Q: What is the target?

A: A putative DNA-binding response regulator from Paenibacillus sp. 598K. The site is mostly helical, mixing hydrophobic and aromatic side chains with several glutamates.

Q: Here is the target's sequence: MVEGEERAPERPDRVEAIRQATGETELMGQLAELVRETVEQVLAGTMTAAGQIGQIRHYIDQRYDQPIRLEEVAERFYLHPVYLSMVFKESVGETFQDYLKRLRMERAKELLATTRYRIDRIAALVGYDNAKYFYKVFKKETDFTPADFRRRQTDEPAGGARKEH

And the starting 74-residue minibinder: MKKLTKEQRERVHFNYAVIKLAFKSGKLKEIPKLRKFPKGPDPKSEEVIFDILVNNPELSALEALFKVIKKLSQ

The two are predicted to dock like this:
Amino acid sequence: MVEGEERAPERPDRVEAIRQATGETELMGQLAELVRETVEQVLAGTMTAAGQIGQIRHYIDQRYDQPIRLEEVAERFYLHPVYLSMVFKESVGETFQDYLKRLRMERAKELLATTRYRIDRIAALVGYDNAKYFYKVFKKETDFTPADFRRRQTDEPAGGARKEH
Amino acid sequence: MKKLTKEQRERVHFNYAVIKLAFKSGKLKEIPKLRKFPKGPDPKSEEVIFDILVNNPELSALEALFKVIKKLSQ
Repeated sequence: MVEGEERAPERPDRVEAIRQATGETELMGQLAELVRETVEQVLAGTMTAAGQIGQIRHYIDQRYDQPIRLEEVAERFYLHPVYLSMVFKESVGETFQDYLKRLRMERAKELLATTRYRIDRIAALVGYDNAKYFYKVFKKETDFTPADFRRRQTDEPAGGARKEH
Repeated sequence: MKKLTKEQRERVHFNYAVIKLAFKSGKLKEIPKLRKFPKGPDPKSEEVIFDILVNNPELSALEALFKVIKKLSQ
């Protein structure tokens, strides 16, 4: 003990240390109650990785035709992007970007087979704003140009009387 | 993420969700010492939170939140 010293102003470190310890104890108690409540919400909301992947896939399935970034999805589901990228690949079996590309290509095939839309319109409808890039991606993924793919879907059987050009 | 085990990654994810919800709820502002914190996390705070959790994967949600608050209060 420092005796006889009027060091209240020259001893601010001791007073500050006591004050800080008291304040930290009170803060910890207030945080503990908040954390308990928040933990209950996380557990009730099924915020495990397995419980969220189905919801995340559904979110993507509804928005594949628009610009969609992994960071935006991560924020919506309370995940860090690095964690989402890893868990998505582990759970779904392909990267987020490959999954999105596959959805867009499957929709493009459907539109090519069931409509007479021009190729550039189909590209826009499935989320590509550059038709030349869409053409390149489609050919790489299917081994056919969009036009060739459409033609093969509408060709008559060989026994038909009609020829396609 | 550094080379964390699966269990460590799950703990990091759980704590991240708890901490983000604690910030998003706005209830941290009801604590007088924390009134200056924004209602939701901002990009800078999110990276601080993630760094703390990844580098301290064994912390409880309470310990992690307390460490985050002390860091962000500097």

How do they meet?

A: Binder helix 1 lies against target V39, V42, Y78 and Y83, helix 2 meets target H80, and helix 3 covers target L27, M28, L31 and V35. All structures and binding outcomes here are computed, not measured. Each variant is built on and compared with the best design so far, the reference.

Q: Do the binder changes A17G and L21G reduce affinity?

A: Yes, predicted affinity decreases. Position 21 gives up its packing against target T38 and Y78, and position 17 its faint contacts. Glycine offers no side chain and may also loosen helix 1.

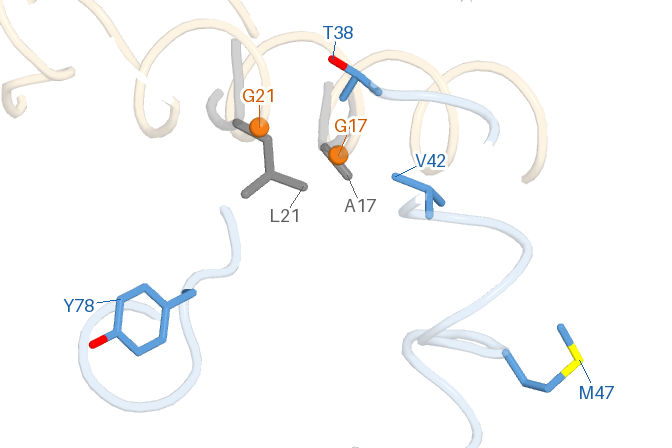
L21G and A17G near target T38, V42 and Y78, with old side chains gray, new ones orange and target residues blue. Here and below, any dashes link polar atoms that lie close in one sampled model; the text follows the consensus of the predictions, so the two can differ.

Q: Does binding get worse or better with H13N?

A: Better, the model predicts, and this becomes the reference. In helix 1, histidine hydrogen-bonds to target Q52 and the M47 backbone and rests against L79 and Y83. The smaller asparagine keeps only Y83, so the contacts don't explain the gain.

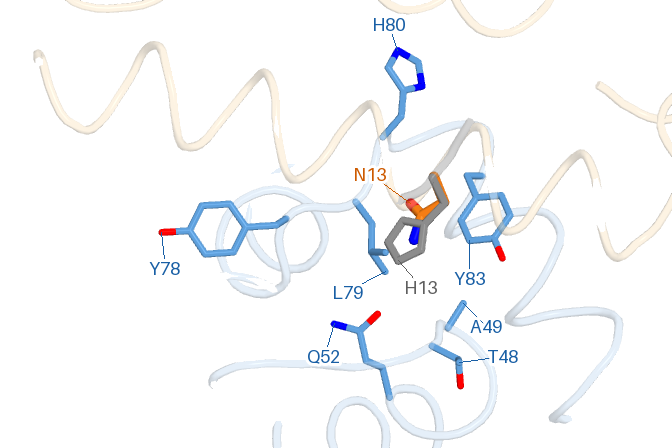
H13N near target Q52, L79 and Y83.

Q: Where does the A17E, L65I variant stand?

A: Far behind the reference in predicted binding. Position 17 still meets target V42, while position 65 in helix 3 now only grazes target V35. An acid beside a hydrophobic patch may be costly, as may the looser packing.

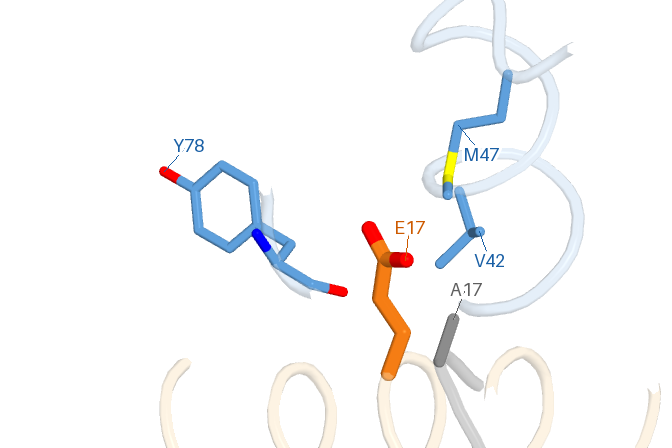
A17E near target V42, M47 and Y78.

Q: Do F14M and F50V reduce affinity?

A: Yes, predicted affinity falls sharply, and the model cannot place the binder reliably. In the reference, F14 covers target V39, V42 and L43, and F50 in helix 2 meets target H80 and V82. Either ring, or both, may anchor the binder.

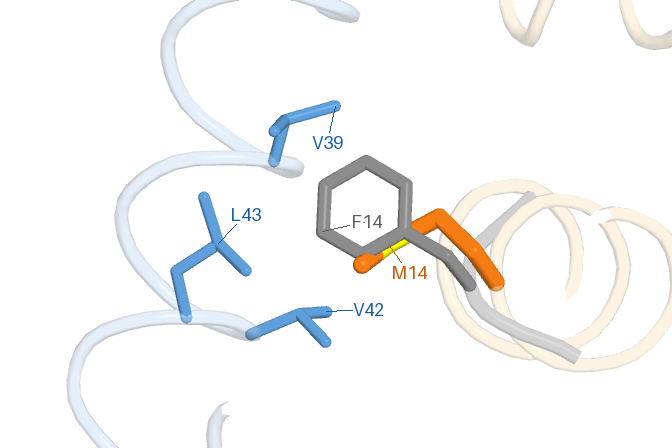
F14M near target V39, V42 and L43.

Q: Is binding worse or better with A61M?

A: Worse, by prediction. Alanine in helix 3 only brushes target V35 and V39. Methionine settles against V35, but binder L62 and L65 lose that contact, which suggests crowding.

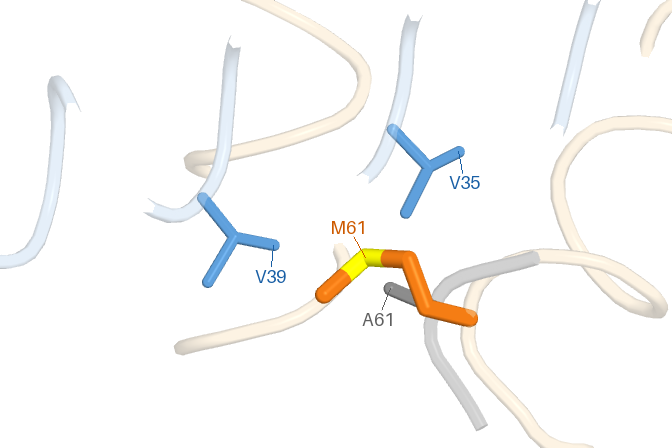
A61M near target V35 and V39.

Q: Where do M1Q and A61D leave the binder?

A: Behind the reference in modelled binding. The binder's first residue lets go of target Y83 and M86. D61 puts a charge against hydrophobic target V35, which binder L65 no longer covers. Either change could be responsible.

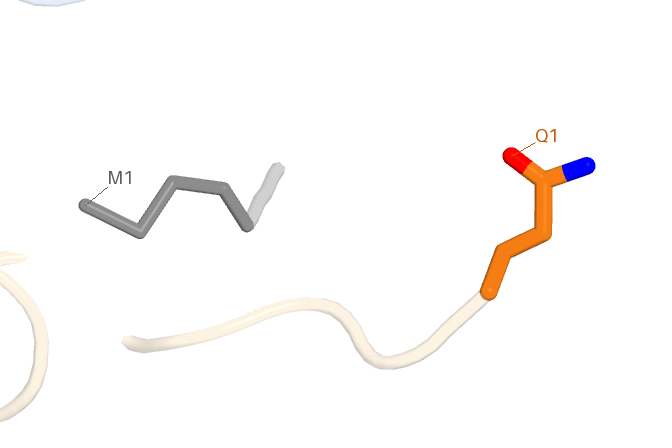
M1Q, with the old binder laid onto the new pose.

Q: Do F14Y and F50A lower affinity?

A: Yes, a large drop is predicted, with no dependable binding arrangement. Tyrosine adds a hydroxyl where F14 meets nonpolar target V39, V42 and L43, and alanine removes the ring against target H80 and V82. Their effects can't be separated.

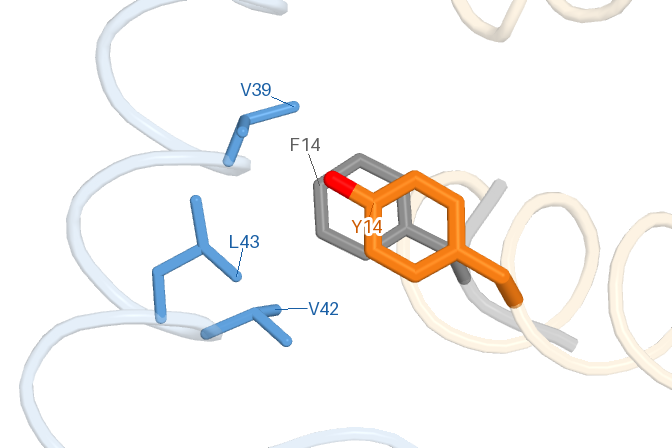
F14Y near target V39, V42 and L43.

Q: Do N13E and F66H make binding worse or better?

A: Worse, the model suggests. Position 13 stays on target Y83. In helix 3, H66 keeps target M28 and L31 and hydrogen-bonds to E24, but loses L27. Binder M1 and L21 also shed contacts, so lost packing may outweigh the new bond.

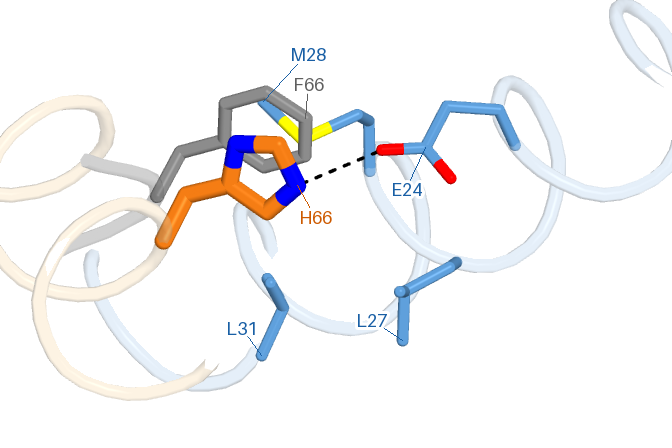
F66H near target E24, L27, M28 and L31.

Q: How does the A17K, G40K variant compare?

A: It is ahead in predicted binding and becomes the reference. K17 keeps alanine's contact with target V42, reaches Y78 and hydrogen-bonds to Q52. Loop position 40, previously without a steady partner, now brushes target E75. Lysine's long stem and positive tip plausibly suit both places.

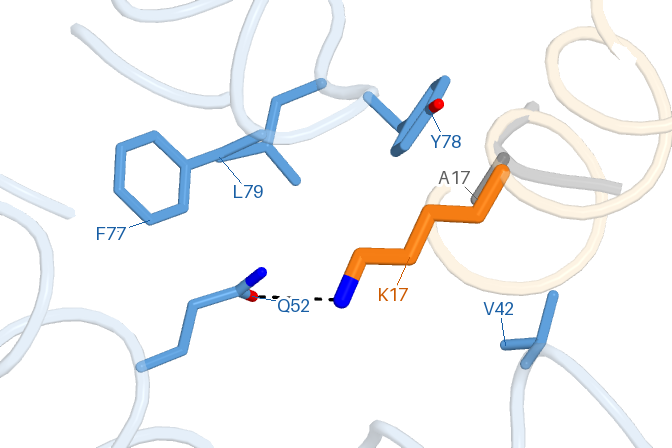
A17K near target V42, Q52 and Y78.

Q: Do Y16H and L34M reduce affinity?

A: Yes, computed affinity drops steeply, and the binder's placement becomes uncertain. In the reference, Y16 in helix 1 lies across target Y78, L79 and H80, while binder loop residue L34 touches target L27. Histidine may cover too little surface, though neither change is isolated.

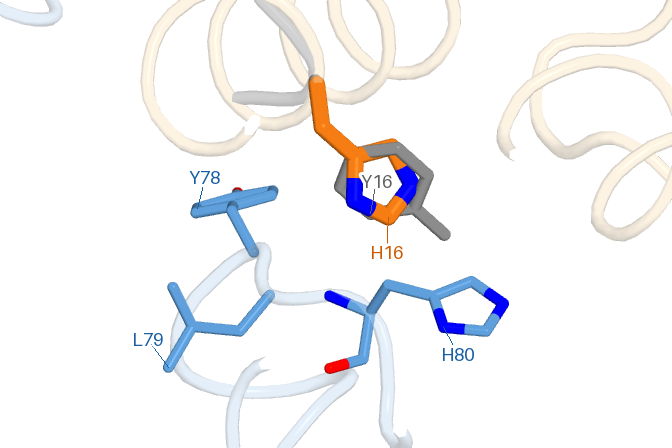
Y16H laid onto the earlier design's pose, near target Y78, L79 and H80.

Q: Is binding worse or better with K20R and E46Q?

A: Better, as modelled, and both carry forward. In helix 1, R20 keeps lysine's salt bridge to target E75 and adds packing against Y78. In helix 2, Q46 removes a negative charge near that same glutamate, probably easing repulsion.

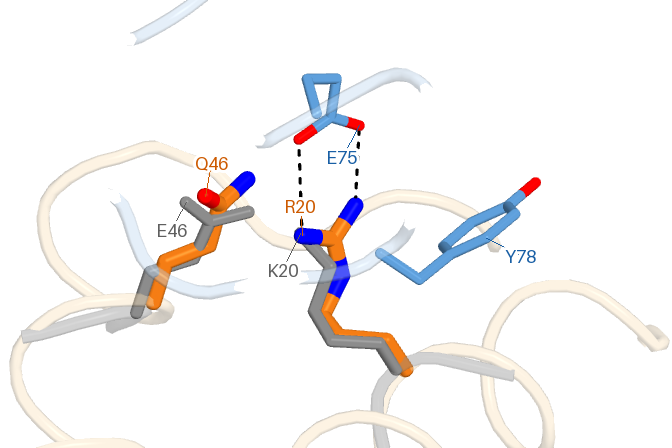
K20R and E46Q near target E75 and Y78.

Q: Where does the N13F, S25L variant stand?

A: Far behind the reference in computed binding. F13 meets target Y83 as asparagine does, and position 25 in helix 1 shifts its glancing contact from target L34 to Q41. Binder M1 and F50 both lose target V82, so added bulk may disturb the fit.

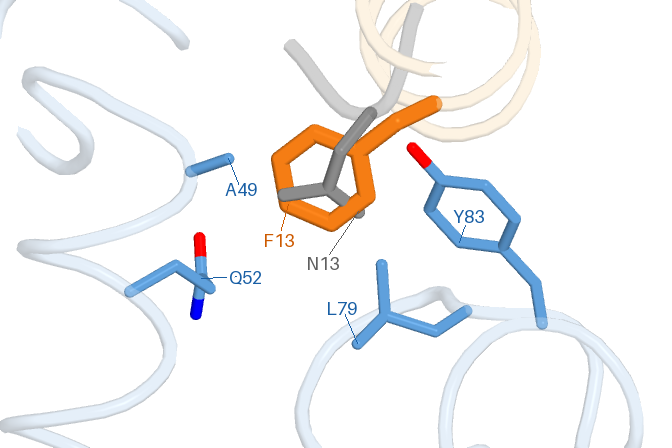
N13F near target Q52, L79 and Y83.

Q: Do R20E and F50L weaken binding?

A: Yes, greatly, in the prediction, and no trustworthy pose emerges. R20E puts a like charge in place of a salt-bridge partner for target E75, while F50L removes the ring against target H80 and V82. Both could hurt.

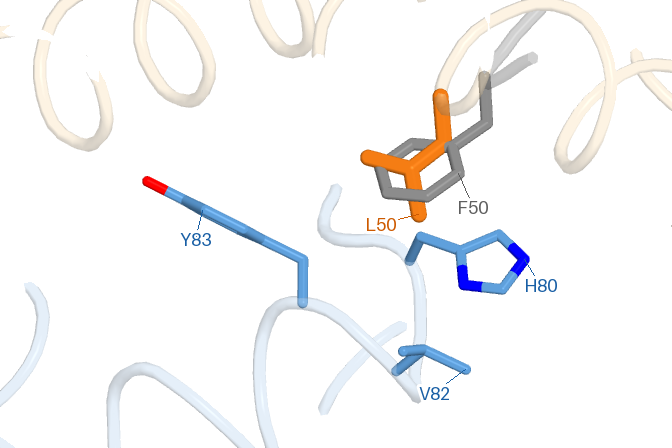
F50L near target H80, V82 and Y83.

Q: Does binding get worse or better with V18T and L34F?

A: Most likely neither: predicted binding is about level, and the reference stays. In helix 1, T18 keeps target T38 but loses V39 and V42. Binder F34 adds target L31 to its contact with L27. Gains and losses may cancel.

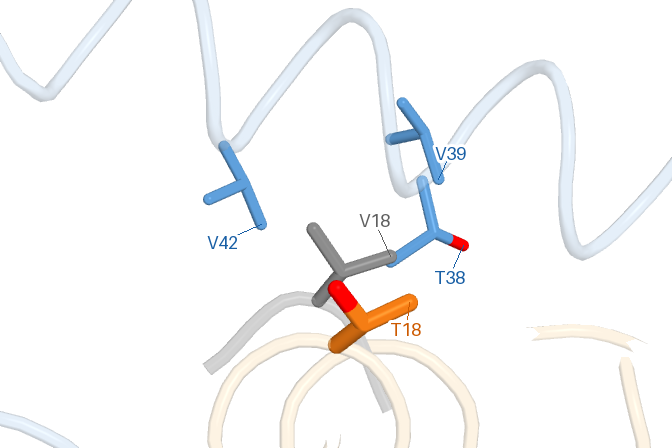
V18T near target T38, V39 and V42.

Q: Where does Y16Q stand?

A: Far behind the reference in predicted binding, with no convincing placement on the target. This single change points to the tyrosine itself, whose broad ring against target Y78, L79 and H80 is probably something glutamine cannot replace.

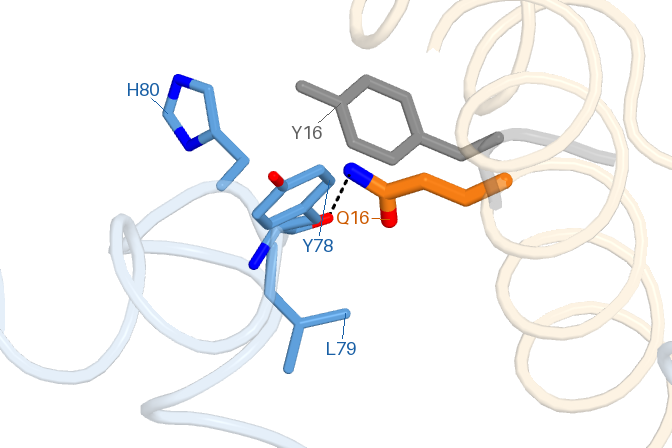
Y16Q near target Y78, L79 and H80.

Q: Do K17A and R20K reduce affinity?

A: Yes, restoring these starting residues greatly lowers predicted affinity. In the current reference K17 contacts only target V42, as alanine does. K20 still pairs with target E75 but loses Y78, and binder K40 loses a salt bridge it now makes with E75. These losses may contribute, but neither change can be singled out.

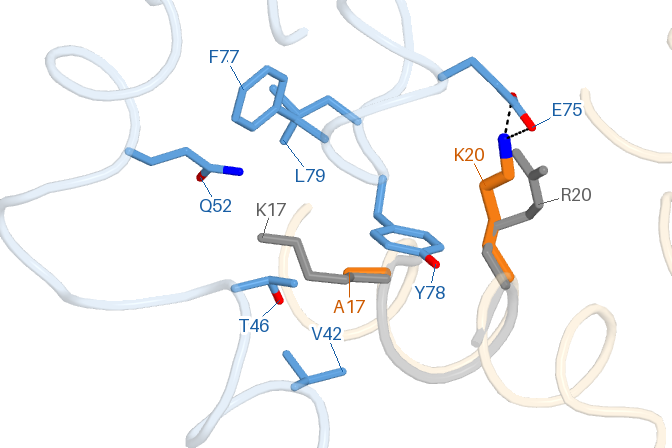
K17A and R20K near target V42, Q52, E75 and Y78.

Q: Is binding worse or better with K40E and F50Y?

A: Much worse, the model predicts. E40 trades the salt bridge with target E75 for likely repulsion. Y50 keeps target H80 but loses V82, and binder M1 comes away from target V82, Y83 and M86.

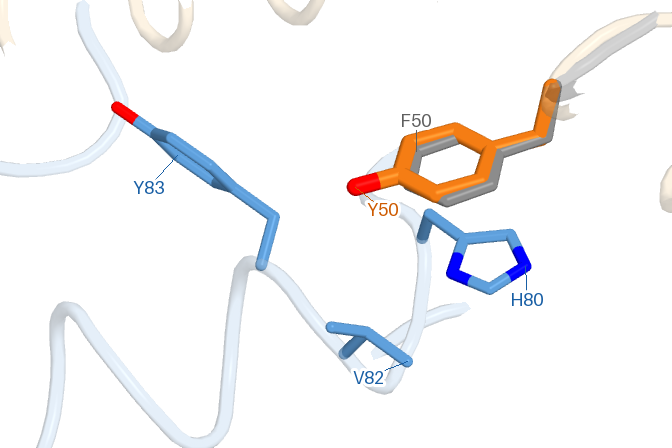
F50Y near target H80, V82 and Y83.

Q: Which design is best overall?

A: The one carrying H13N, A17K, K20R, G40K and E46Q. It has a confidently modelled interface and is predicted to bind far better than the start.

Its sequence is: MKKLTKEQRERVNFNYKVIRLAFKSGKLKEIPKLRKFPKKPDPKSQEVIFDILVNNPELSALEALFKVIKKLSQ

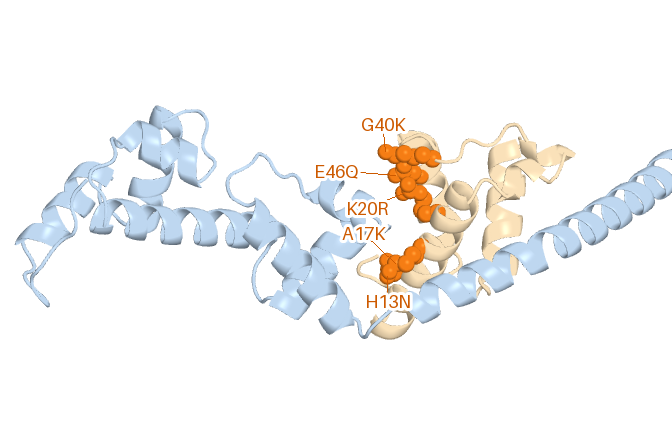
The final complex, with the target pale blue, the binder pale orange and side chains that differ from the start as orange spheres.

Q: What does this target want from a binder?

A: The predictions favor aromatic anchors: binder Y16 on target Y78, L79 and H80, binder F14 on target V39, V42 and L43, and binder F50 on target H80 and V82. The evidence is clearest for Y16, since the phenylalanines change only in double variants. Nonpolar binder L62, L65, F66 and I69 cover the target's hydrophobic face from L27 to V35, and binder M1 and L21 add packing.

Around target E75, the predictions favor positive or neutral partners, namely binder R20, K40 and Q46. They also favor lysine at binder position 17, though that change never appears alone, and asparagine over histidine at 13.

Judging mostly from paired changes, they argue against acids near target E75 or its hydrophobic patches, glycines in helix 1, bulky residues at binder positions 13 and 61, and replacing the aromatic anchors.